# Designing a Minibinder Against UPF0102 Protein A3D72_02225

The target is UPF0102 protein A3D72_02225 from Candidatus Uhrbacteria, shown here as a sequence that may be one domain of the full protein. The binder is a 63-residue minibinder.

Target sequence: MSTRELGNLGERIAEAYLARKGYLILARQWKSPLGEIDLVAEKDQQIVIIEVKTRWSDAFGHPEEAVNADKRKRLARLSELYLRSAGFIDRPCRIDVLGIRMDDVKRIARVRHYQDILANQPFS

Starting binder sequence: MELTPHERAIRALEEAGRGLSPEERREFERALRRYKRFVERGESDSEDADEAFLSAAFVVYAA

The two are predicted to dock like this:
């Protein structure tokens, strides 16, 4: 299975998982000149931008560890662009990571959901 | 009729699983039946319920 095929499978699994958890899926593979958002959803009146990280179960690292400072900045810019283009500029928004680890031998997938990875502490 | 997110997820997986091989169907139905029991008990957010759901989804979408 190619890297692209693995990612697509992970995104299908992520979508099904989120829908089961009560998320309303608003967009899939949303494209812009600045890049692509894997999934956009809504939960409890909040827009949720979701980065899906898919790996085989024996790969090193956690999905959260793979989202470096540059990627975090790019996701922040993409989320702002999405909110403006969709008319959600005043909506609360967060960015989540879904880590999907798949085991083809056991034919299972496991999910770790890291919510609000860009949470800022405001200066008081 | 209002379906819960869990009931809608079950129906979506059942629809997606129509083309499964006999072996894949046995795997899928076993995992889905496990998940349905968690939903019936009100335990659909447990780690074990997640595993059952994801196993069924893996069979369907990897097929």
């Amino acid at each position: 299975m190619s890297t692209r095929e693995l990612g697509n499978l992970g995104e299908r699994i992520a979508e099904a998982y989120l829908a089961r958890k009560g998320y309303l899926i608003l967009a899939r593979q949303w494209k812009s000149p600045l890049g692509e958002i894997d999934l956009v959803a809504e939960k409890d009146q909040q827009i949720v931008i979701i980065e899906v990280k898919t790996r085989w179960s024996d790969a090193f690292g956690h999905p959260e560890e793979a989202v470096n400072a540059d990627k975090r900045k790019r996701l922040a810019r993409l989320s702002e662009l999405y909110l403006r283009s969709a008319g959600f500029i005043d909506r609360p928004c967060r960015i989540d990571v879904l880590g999907i680890r798949m085991d083809d031998v056991k034919r299972i997938a496991r999910v770790r959901h890291y919510q609000d990875i860009l949470a800022n502490q405001p200066f008081s | 009729m209002e379906l819960t997110p869990h009931e809608r997820a079950i129906r979506a997986l059942e629809e997606a699983g129509r083309g499964l091989s006999p072996e894949e169907r046995r795997e899928f139905e076993r995992a889905l039946r496990r998940y349905k029991r968690f939903v019936e008990r009100g335990e659909s957010d447990s780690e074990d319920a997640d595993e059952a759901f994801l196993s069924a989804a893996f069979v369907v979408y990897a097929a």

Everything below is computed: the structures are models and the verdicts are predictions, with no laboratory measurement behind either.

The site combines two kinds of surface. The target's helices supply L9, R12, I13, A16, Y17, A19, R20 and K21, with G22 just beyond. Its strands supply W56, M102, D103, R107, I108, A109, R110 and V111, with D104 in a loop. Greasy patches therefore sit among many positive charges.

In the starting model, the binder's third helix covers much of this surface. Its F53 lies against the target's A16 and R20, L54 meets Y17, A109, R110 and V111, and F58 reaches M102, D104, R107 and I108. Around them, binder acids D45 and D50 pair with K21, D50 also pairs with R20, and E27 pairs with R107. Each design below changes the best binder so far, called the running best.

## L54W

L54 sits on the binder's third helix, against the target's Y17, A109, R110 and V111. This change swaps leucine for the much larger, aromatic tryptophan.

The design is expected to hurt binding badly, so L54 stays. W54 still touches Y17, A109 and V111, and adds I13 and I108, but the whole binder shifts and both D45 and D50 lose their salt bridges with the target's K21. Tryptophan's bulk is probably too much for this spot.

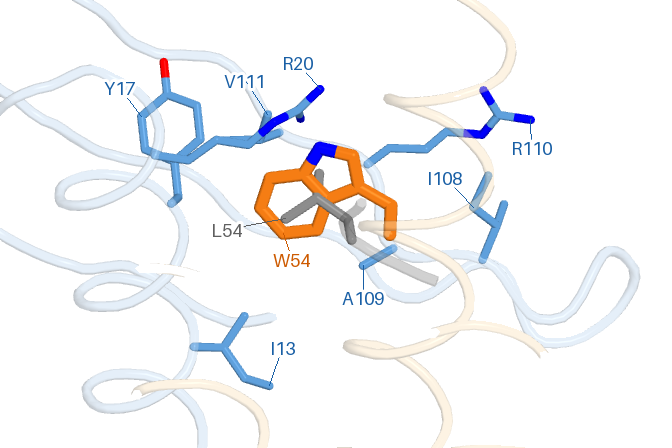
Binder change L54W, with the target's I13, Y17, R20, I108, A109, R110 and V111. Throughout, dashed lines are the polar contacts of just the one model drawn; the text counts only contacts that most of the models share.

## H6Y

H6, on the binder's first helix, only grazes the target's R20. Tyrosine brings a larger aromatic side chain to the same place.

In silico, the two are about level, and the running best keeps H6. Y6 touches R20 as lightly as histidine did, which may be why so little changes. Elsewhere, the binder's F58 picks up a contact with the target's I13.

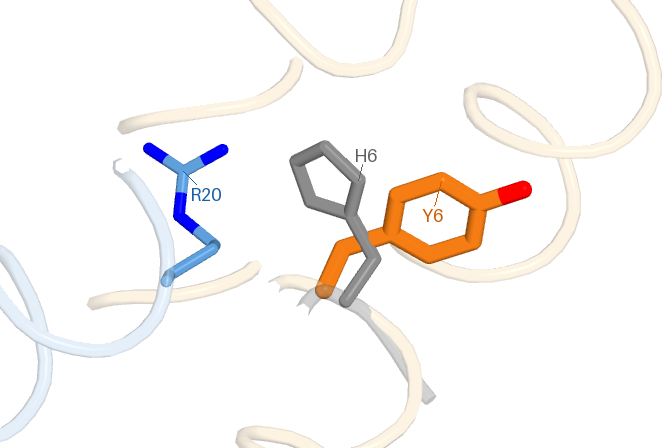
Binder change H6Y, beside the target's R20.

## E24D

E24 is on the binder's second helix and has no steady contact with the target. Aspartate keeps the negative charge on a shorter side chain.

This design outperforms the running best in silico and replaces it, so D24 is carried forward. D24 now forms a salt bridge with the target's R107. Pairing opposite charges is the likely benefit, with the shorter acid apparently better placed here.

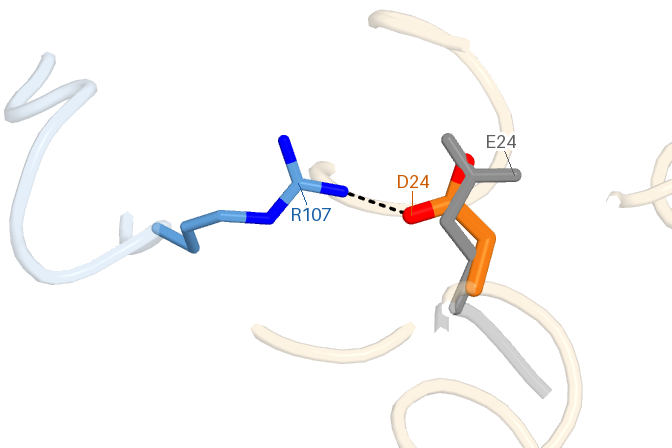
Binder change E24D, with the target's R107.

## F53V

F53 lies on the third helix, against the target's A16 and R20. Valine is also greasy, but it is far smaller and has no aromatic ring.

The prediction drops sharply, and F53 stays. V53 keeps its contact with R20 but loses A16. Small new contacts appear nearby, including L54 with the target's I13, yet they don't make up the difference. The lost size and aromatic surface are the likely cost.

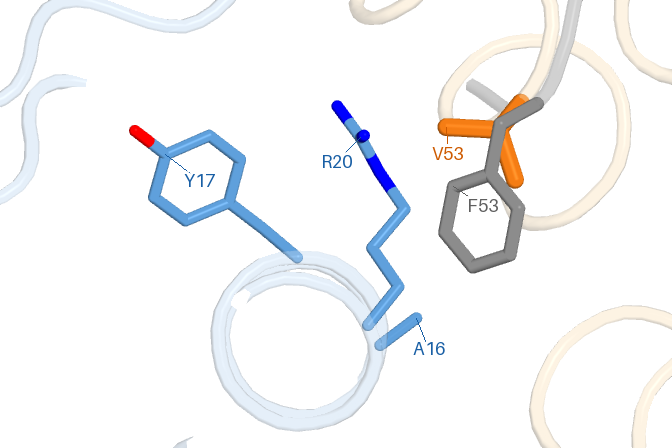
Binder change F53V, with the target's A16, Y17 and R20.

## F53I

The same phenylalanine, touching A16 and R20, is now exchanged for isoleucine, which is bulkier than valine but still not aromatic.

This too is expected to hurt badly, and the running best is unchanged. I53 meets R20 but not A16, just as V53 did. The extra bulk over valine brings no visible rescue, which suggests that a branched greasy side chain is a poor stand-in for the ring.

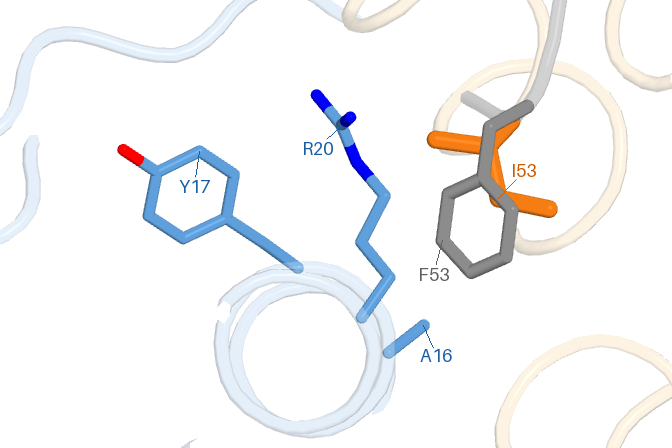
Binder change F53I, with the target's A16, Y17 and R20.

## A9Q

A9, on the binder's first helix, rests against the target's R20. Glutamine is longer and polar, but uncharged.

The computed result is roughly a tie, so A9 is retained. Q9 holds the contact with R20 and adds the target's A19, while the binder's P5 also comes to touch R20. The extra reach seems to buy little, perhaps because an uncharged side chain offers arginine no charge pairing.

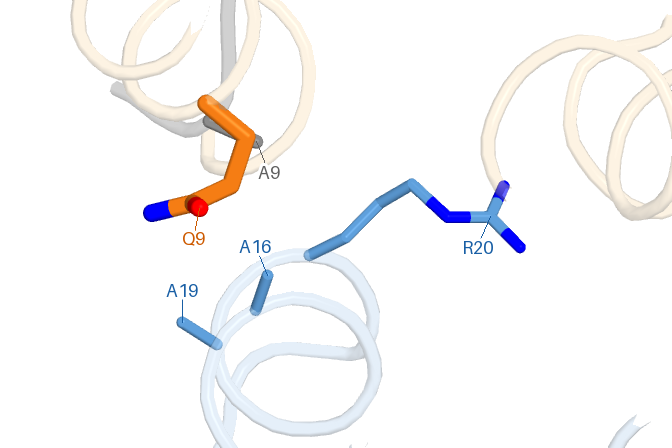
Binder change A9Q, with the target's A16, A19 and R20.

## D50Y

D50 is an acid on the third helix that forms salt bridges with two positive target residues, R20 and K21. Tyrosine replaces its charge with a large aromatic side chain.

The design underperforms by a wide margin, and D50 stays. Y50 now lies against the target's Y17, and both salt bridges are gone. D24 also loses its pairing with R107. Giving up negative charge beside two positive residues is the most likely reason.

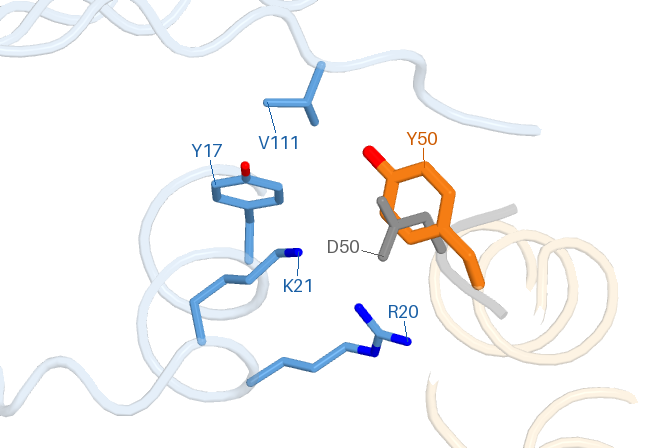
Binder change D50Y, with the target's Y17, R20, K21 and V111.

## D45E, F53E and L54I

Three changes arrive together. D45, in a loop, lightly touches the target's K21 in the running best's model. F53 meets A16 and R20, and L54 meets Y17, A109 and V111. They become glutamate, glutamate and isoleucine.

The set is predicted to be worse, and none of it is kept. E45 pairs with K21, E53 pairs with R20 but leaves A16, and I54 touches I13, Y17, A109, R110 and V111. Meanwhile, E27 loses its salt bridge with R107, and S44 loses its backbone hydrogen bond to R20. Replacing a greasy ring with a charge at 53 may contribute, but the bundle can't assign the blame.

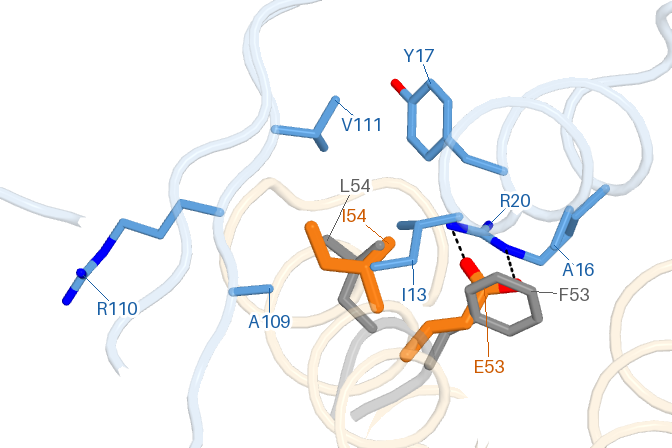
Binder changes L54I and F53E, with the target's I13, A16, Y17, R20, A109, R110 and V111.

## Y35E, F53D and F58V

In the running best, Y35 on the second helix touches the target's R20, F53 touches A16 and R20, and F58 covers M102, R107 and I108. The changes put acids at 35 and 53 and a small valine at 58.

This design falls far behind, and all three original residues remain. The model gives no trustworthy placement for the new binder, so there are no new contacts to read. Two aromatic rings are lost to acids and a third to valine. That is a plausible problem overall, but no single change can be singled out.

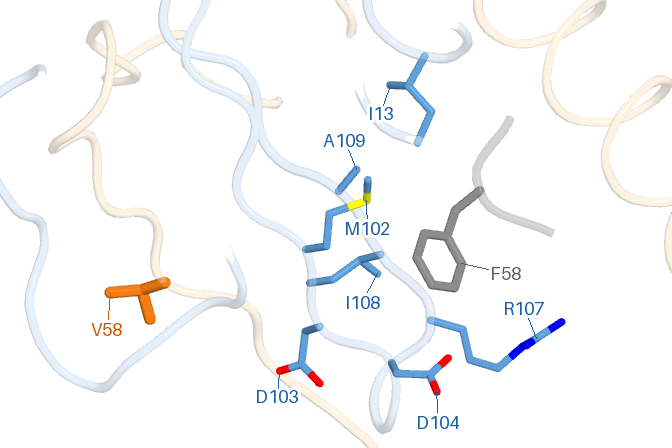
Binder change F58V, laid onto the earlier design's pose, with the target's I13, M102, D103, D104, R107, I108 and A109.

## Y61R

Y61, near the end of the third helix, lies against the target's R12. Arginine swaps the aromatic ring for a long, positively charged chain.

A large loss is predicted, and Y61 stays. R61 still touches R12, and its backbone forms a hydrogen bond to that residue. Other contacts appear too, including a salt bridge between the binder's E51 and the target's R110. The likely trouble is like charges: a positive side chain has been set against a positive one.

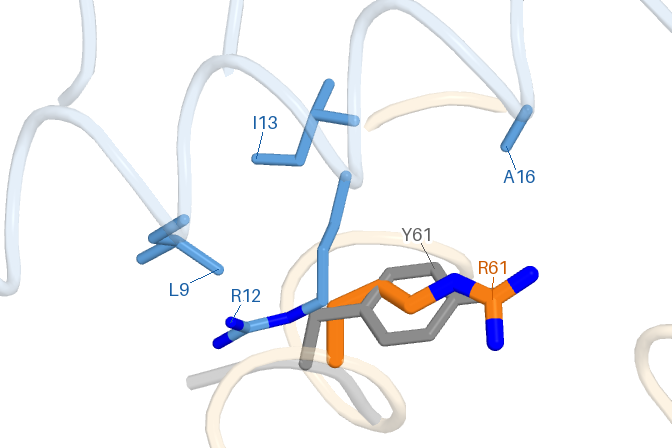
Binder change Y61R, with the target's L9, R12, I13 and A16.

## P5G, A9V and D24I

On the first helix, P5 touches the target's G22 and A9 touches R20. On the second, D24 forms its salt bridge with R107. They become glycine, valine and isoleucine.

The trio is expected to hurt, and the running best stands. G5 and I24 make no steady contact, while V9 touches both A19 and R20. Isoleucine can't form a salt bridge, so losing the D24 pairing is a reasonable suspect, though the three effects aren't separated.

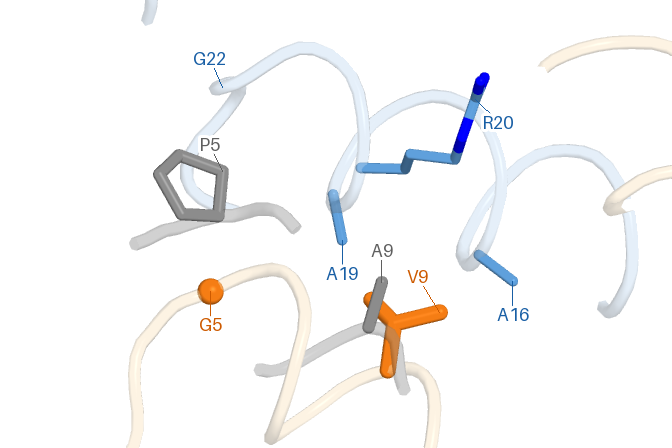
Binder changes A9V and P5G, with the target's A16, A19, R20 and G22.

## S44H, F53M and Y61H

The loop residue S44 makes a backbone hydrogen bond to the target's R20, F53 touches A16 and R20, and Y61 touches R12. The replacements are histidine, methionine and histidine.

In silico, this is a heavy loss, and nothing carries over. Yet the contacts look well preserved: H44 keeps the backbone hydrogen bond, M53 still meets A16 and R20, and H61 adds a hydrogen bond to R12. The contacts don't explain the result, and the bundle hides which change matters.

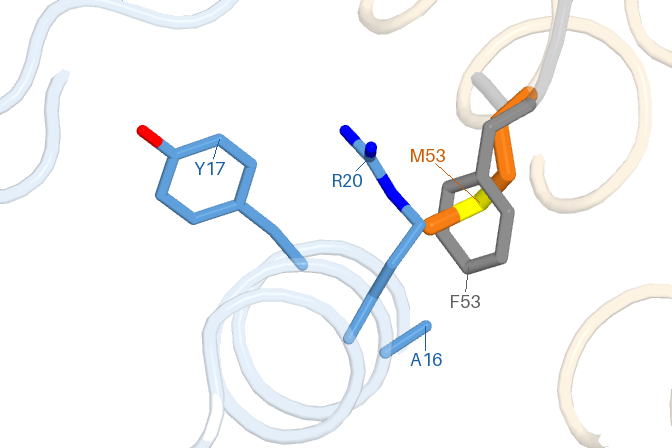
Binder change F53M, with the target's A16, Y17 and R20.

## Y35F, F53E and A62L

Y35 touches the target's R20, F53 touches A16 and R20, and A62, late in the third helix, touches L9. Here Y35 loses its hydroxyl, F53 becomes an acid, and A62 grows into leucine.

The design ranks far below the running best, which stays as it is. No reliable pose emerges, so the new side chains can't be assigned contacts. Every design so far that replaces F53 has done worse, but this one doesn't isolate that change from the other two.

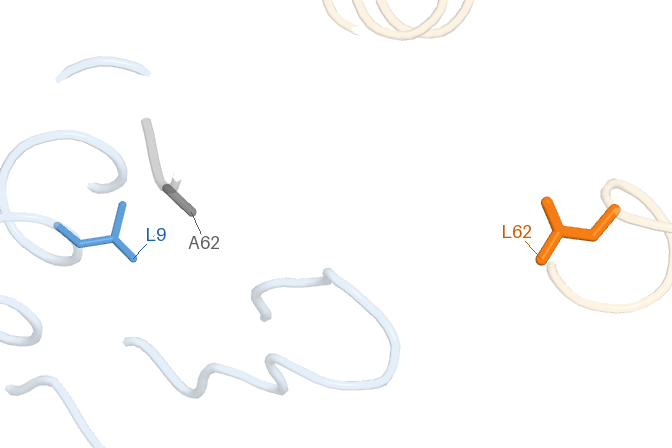
Binder change A62L, laid onto the earlier design's pose, with the target's L9.

## L54V

Position 54 returns, this time on its own. L54 touches the target's Y17, A109 and V111, and valine is a slightly smaller greasy side chain.

This one is expected to help, and V54 joins the running best. It touches I13, Y17, A109, R110 and V111. Nearby, D50 and F53 both reach Y17, and E51 reaches R110, although E27 loses its salt bridge with R107. A compact greasy side chain probably suits this crowded spot, in keeping with the poor showing of bulky tryptophan.

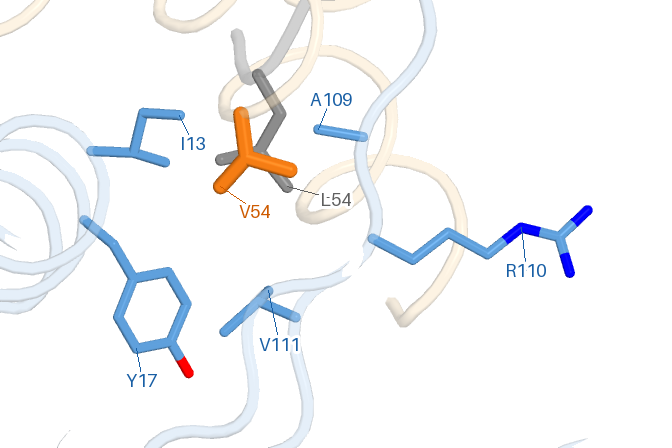
Binder change L54V, with the target's I13, Y17, A109, R110 and V111.

## H6P, E27D and Y61F

H6 grazes the target's R20, E27 on the second helix now only brushes R107, and Y61 lies against R12. They become proline, aspartate and phenylalanine.

Together they outperform the running best, and all three are carried forward. P6 touches R20 no more than before. D27 forms a salt bridge with R107, and F61 meets I13 and A16 as well as R12. The opposite charge at 27 and the less polar ring at 61 are both plausible contributors, but their shares are unknown.

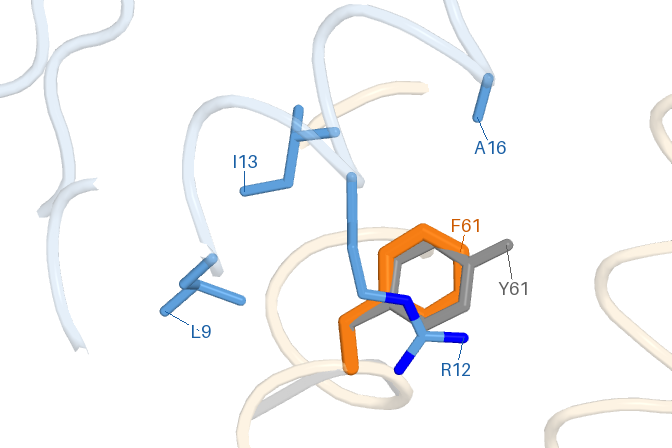
Binder change Y61F, with the target's L9, R12, I13 and A16.

## Y35F

Y35 lies against the target's R20 and forms a hydrogen bond to it. Phenylalanine keeps the ring and drops the hydroxyl.

The prediction barely moves, so Y35 is retained. F35 still rests against R20, without the hydrogen bond, and the binder's V59 loses its touch on R107. The shared aromatic ring may be doing most of the work here.

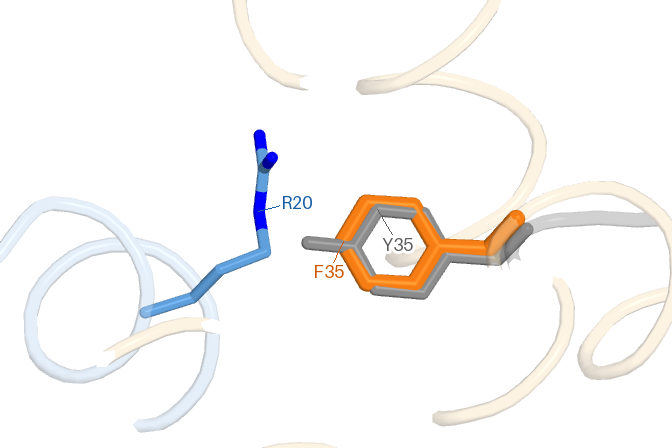
Binder change Y35F, with the target's R20.

## A9L, E51P and S55A

A9 touches the target's R20. On the third helix, E51 touches R110, while S55 touches I108 and its side chain hydrogen-bonds to the backbone of A109. The changes are to leucine, proline and alanine.

The model rates this design far worse, and none of the changes is adopted. The binder has no dependable pose. Proline often disrupts a helix when placed within one, so E51P is a natural suspect, but the other two changes can't be cleared.

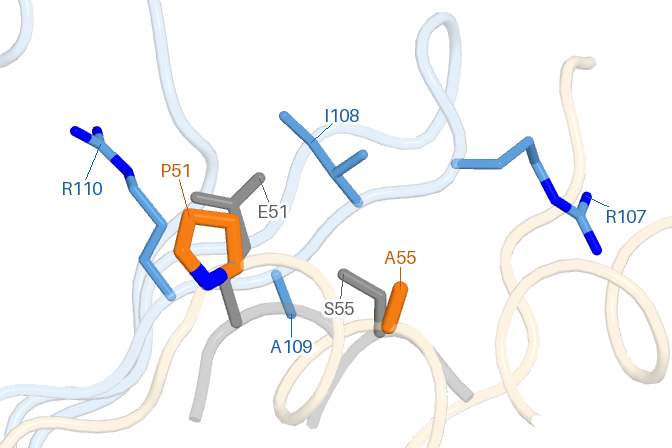
Binder changes S55A and E51P, laid onto the earlier design's pose, with the target's R107, I108, A109 and R110.

## D45E

The loop residue D45 forms a salt bridge with the target's K21. Glutamate carries the same charge on a longer side chain.

The outcome is about even, and D45 stays. E45 also pairs with K21, so the key interaction survives. P6 gains a contact with R20, while F61 loses one with A16. Charge seems to matter more than length at this position.

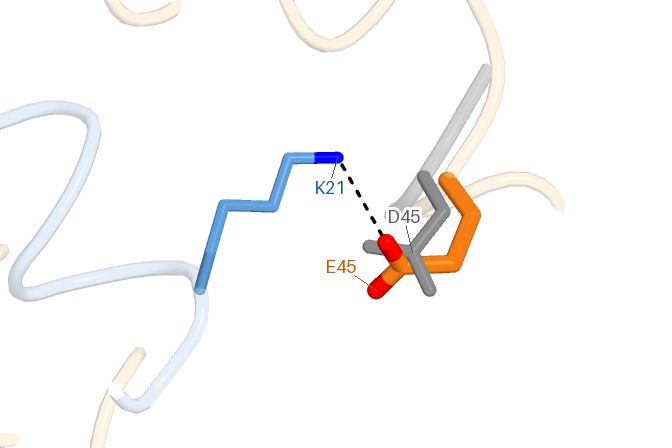
Binder change D45E, with the target's K21.

## The overall best

The best design carries E24D, L54V, H6P, E27D and Y61F, and is predicted to be far better than the start.

Final binder sequence: MELTPPERAIRALEEAGRGLSPEDRRDFERALRRYKRFVERGESDSEDADEAFVSAAFVVFAA

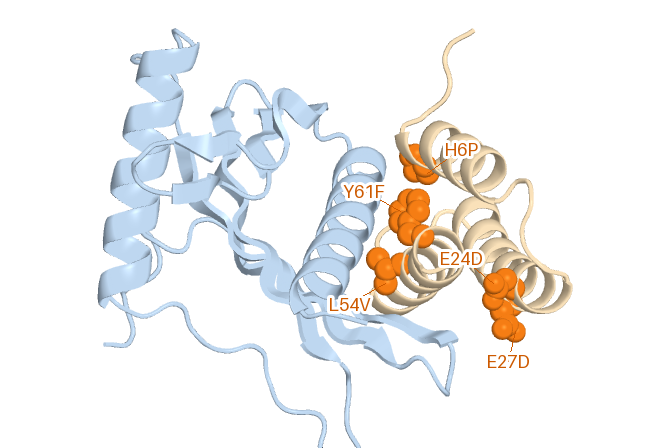
The whole final complex, with the target in pale blue, the binder in pale orange, and side chains that differ from the start as orange spheres.

## What this target wants from a binder

The predictions favor a greasy third helix with acids around it. At 53, keep phenylalanine against the target's A16, Y17 and R20: valine and isoleucine each fail alone, and every bundle that replaces it does worse. At 54, choose compact valine to meet I13, Y17, A109, R110 and V111, and avoid tryptophan. Isoleucine there was tried only in a losing bundle, so it remains unsettled.

F58 has the broadest reach in the final model, from L9 and W56 to the strand residues around I108. Keeping that large ring looks sensible, though its only replacement came in a bundle. At 61, an aromatic ring suits the ground near R12, I13 and A16. Phenylalanine appears in a winning set, while arginine fails alone.

The target's positive residues call for acids. D50 answers R20 and K21, and swapping it for tyrosine is costly. D24 pairs with R107, a gain seen on its own, and D27 joins it there, though its separate value is untested. At 45, either acid serves for K21.

Other positions are more forgiving. Tyrosine and phenylalanine perform alike at 35, as do alanine and glutamine at 9, and position 6 barely meets the target. The evidence on P5, S44, E51, S55 and A62 comes only from bundles, so leaving them alone is the cautious choice. Above all, the predictions advise against trading the central phenylalanine for something smaller or charged, giving up acids beside R20 and K21, or placing positive charge against R12.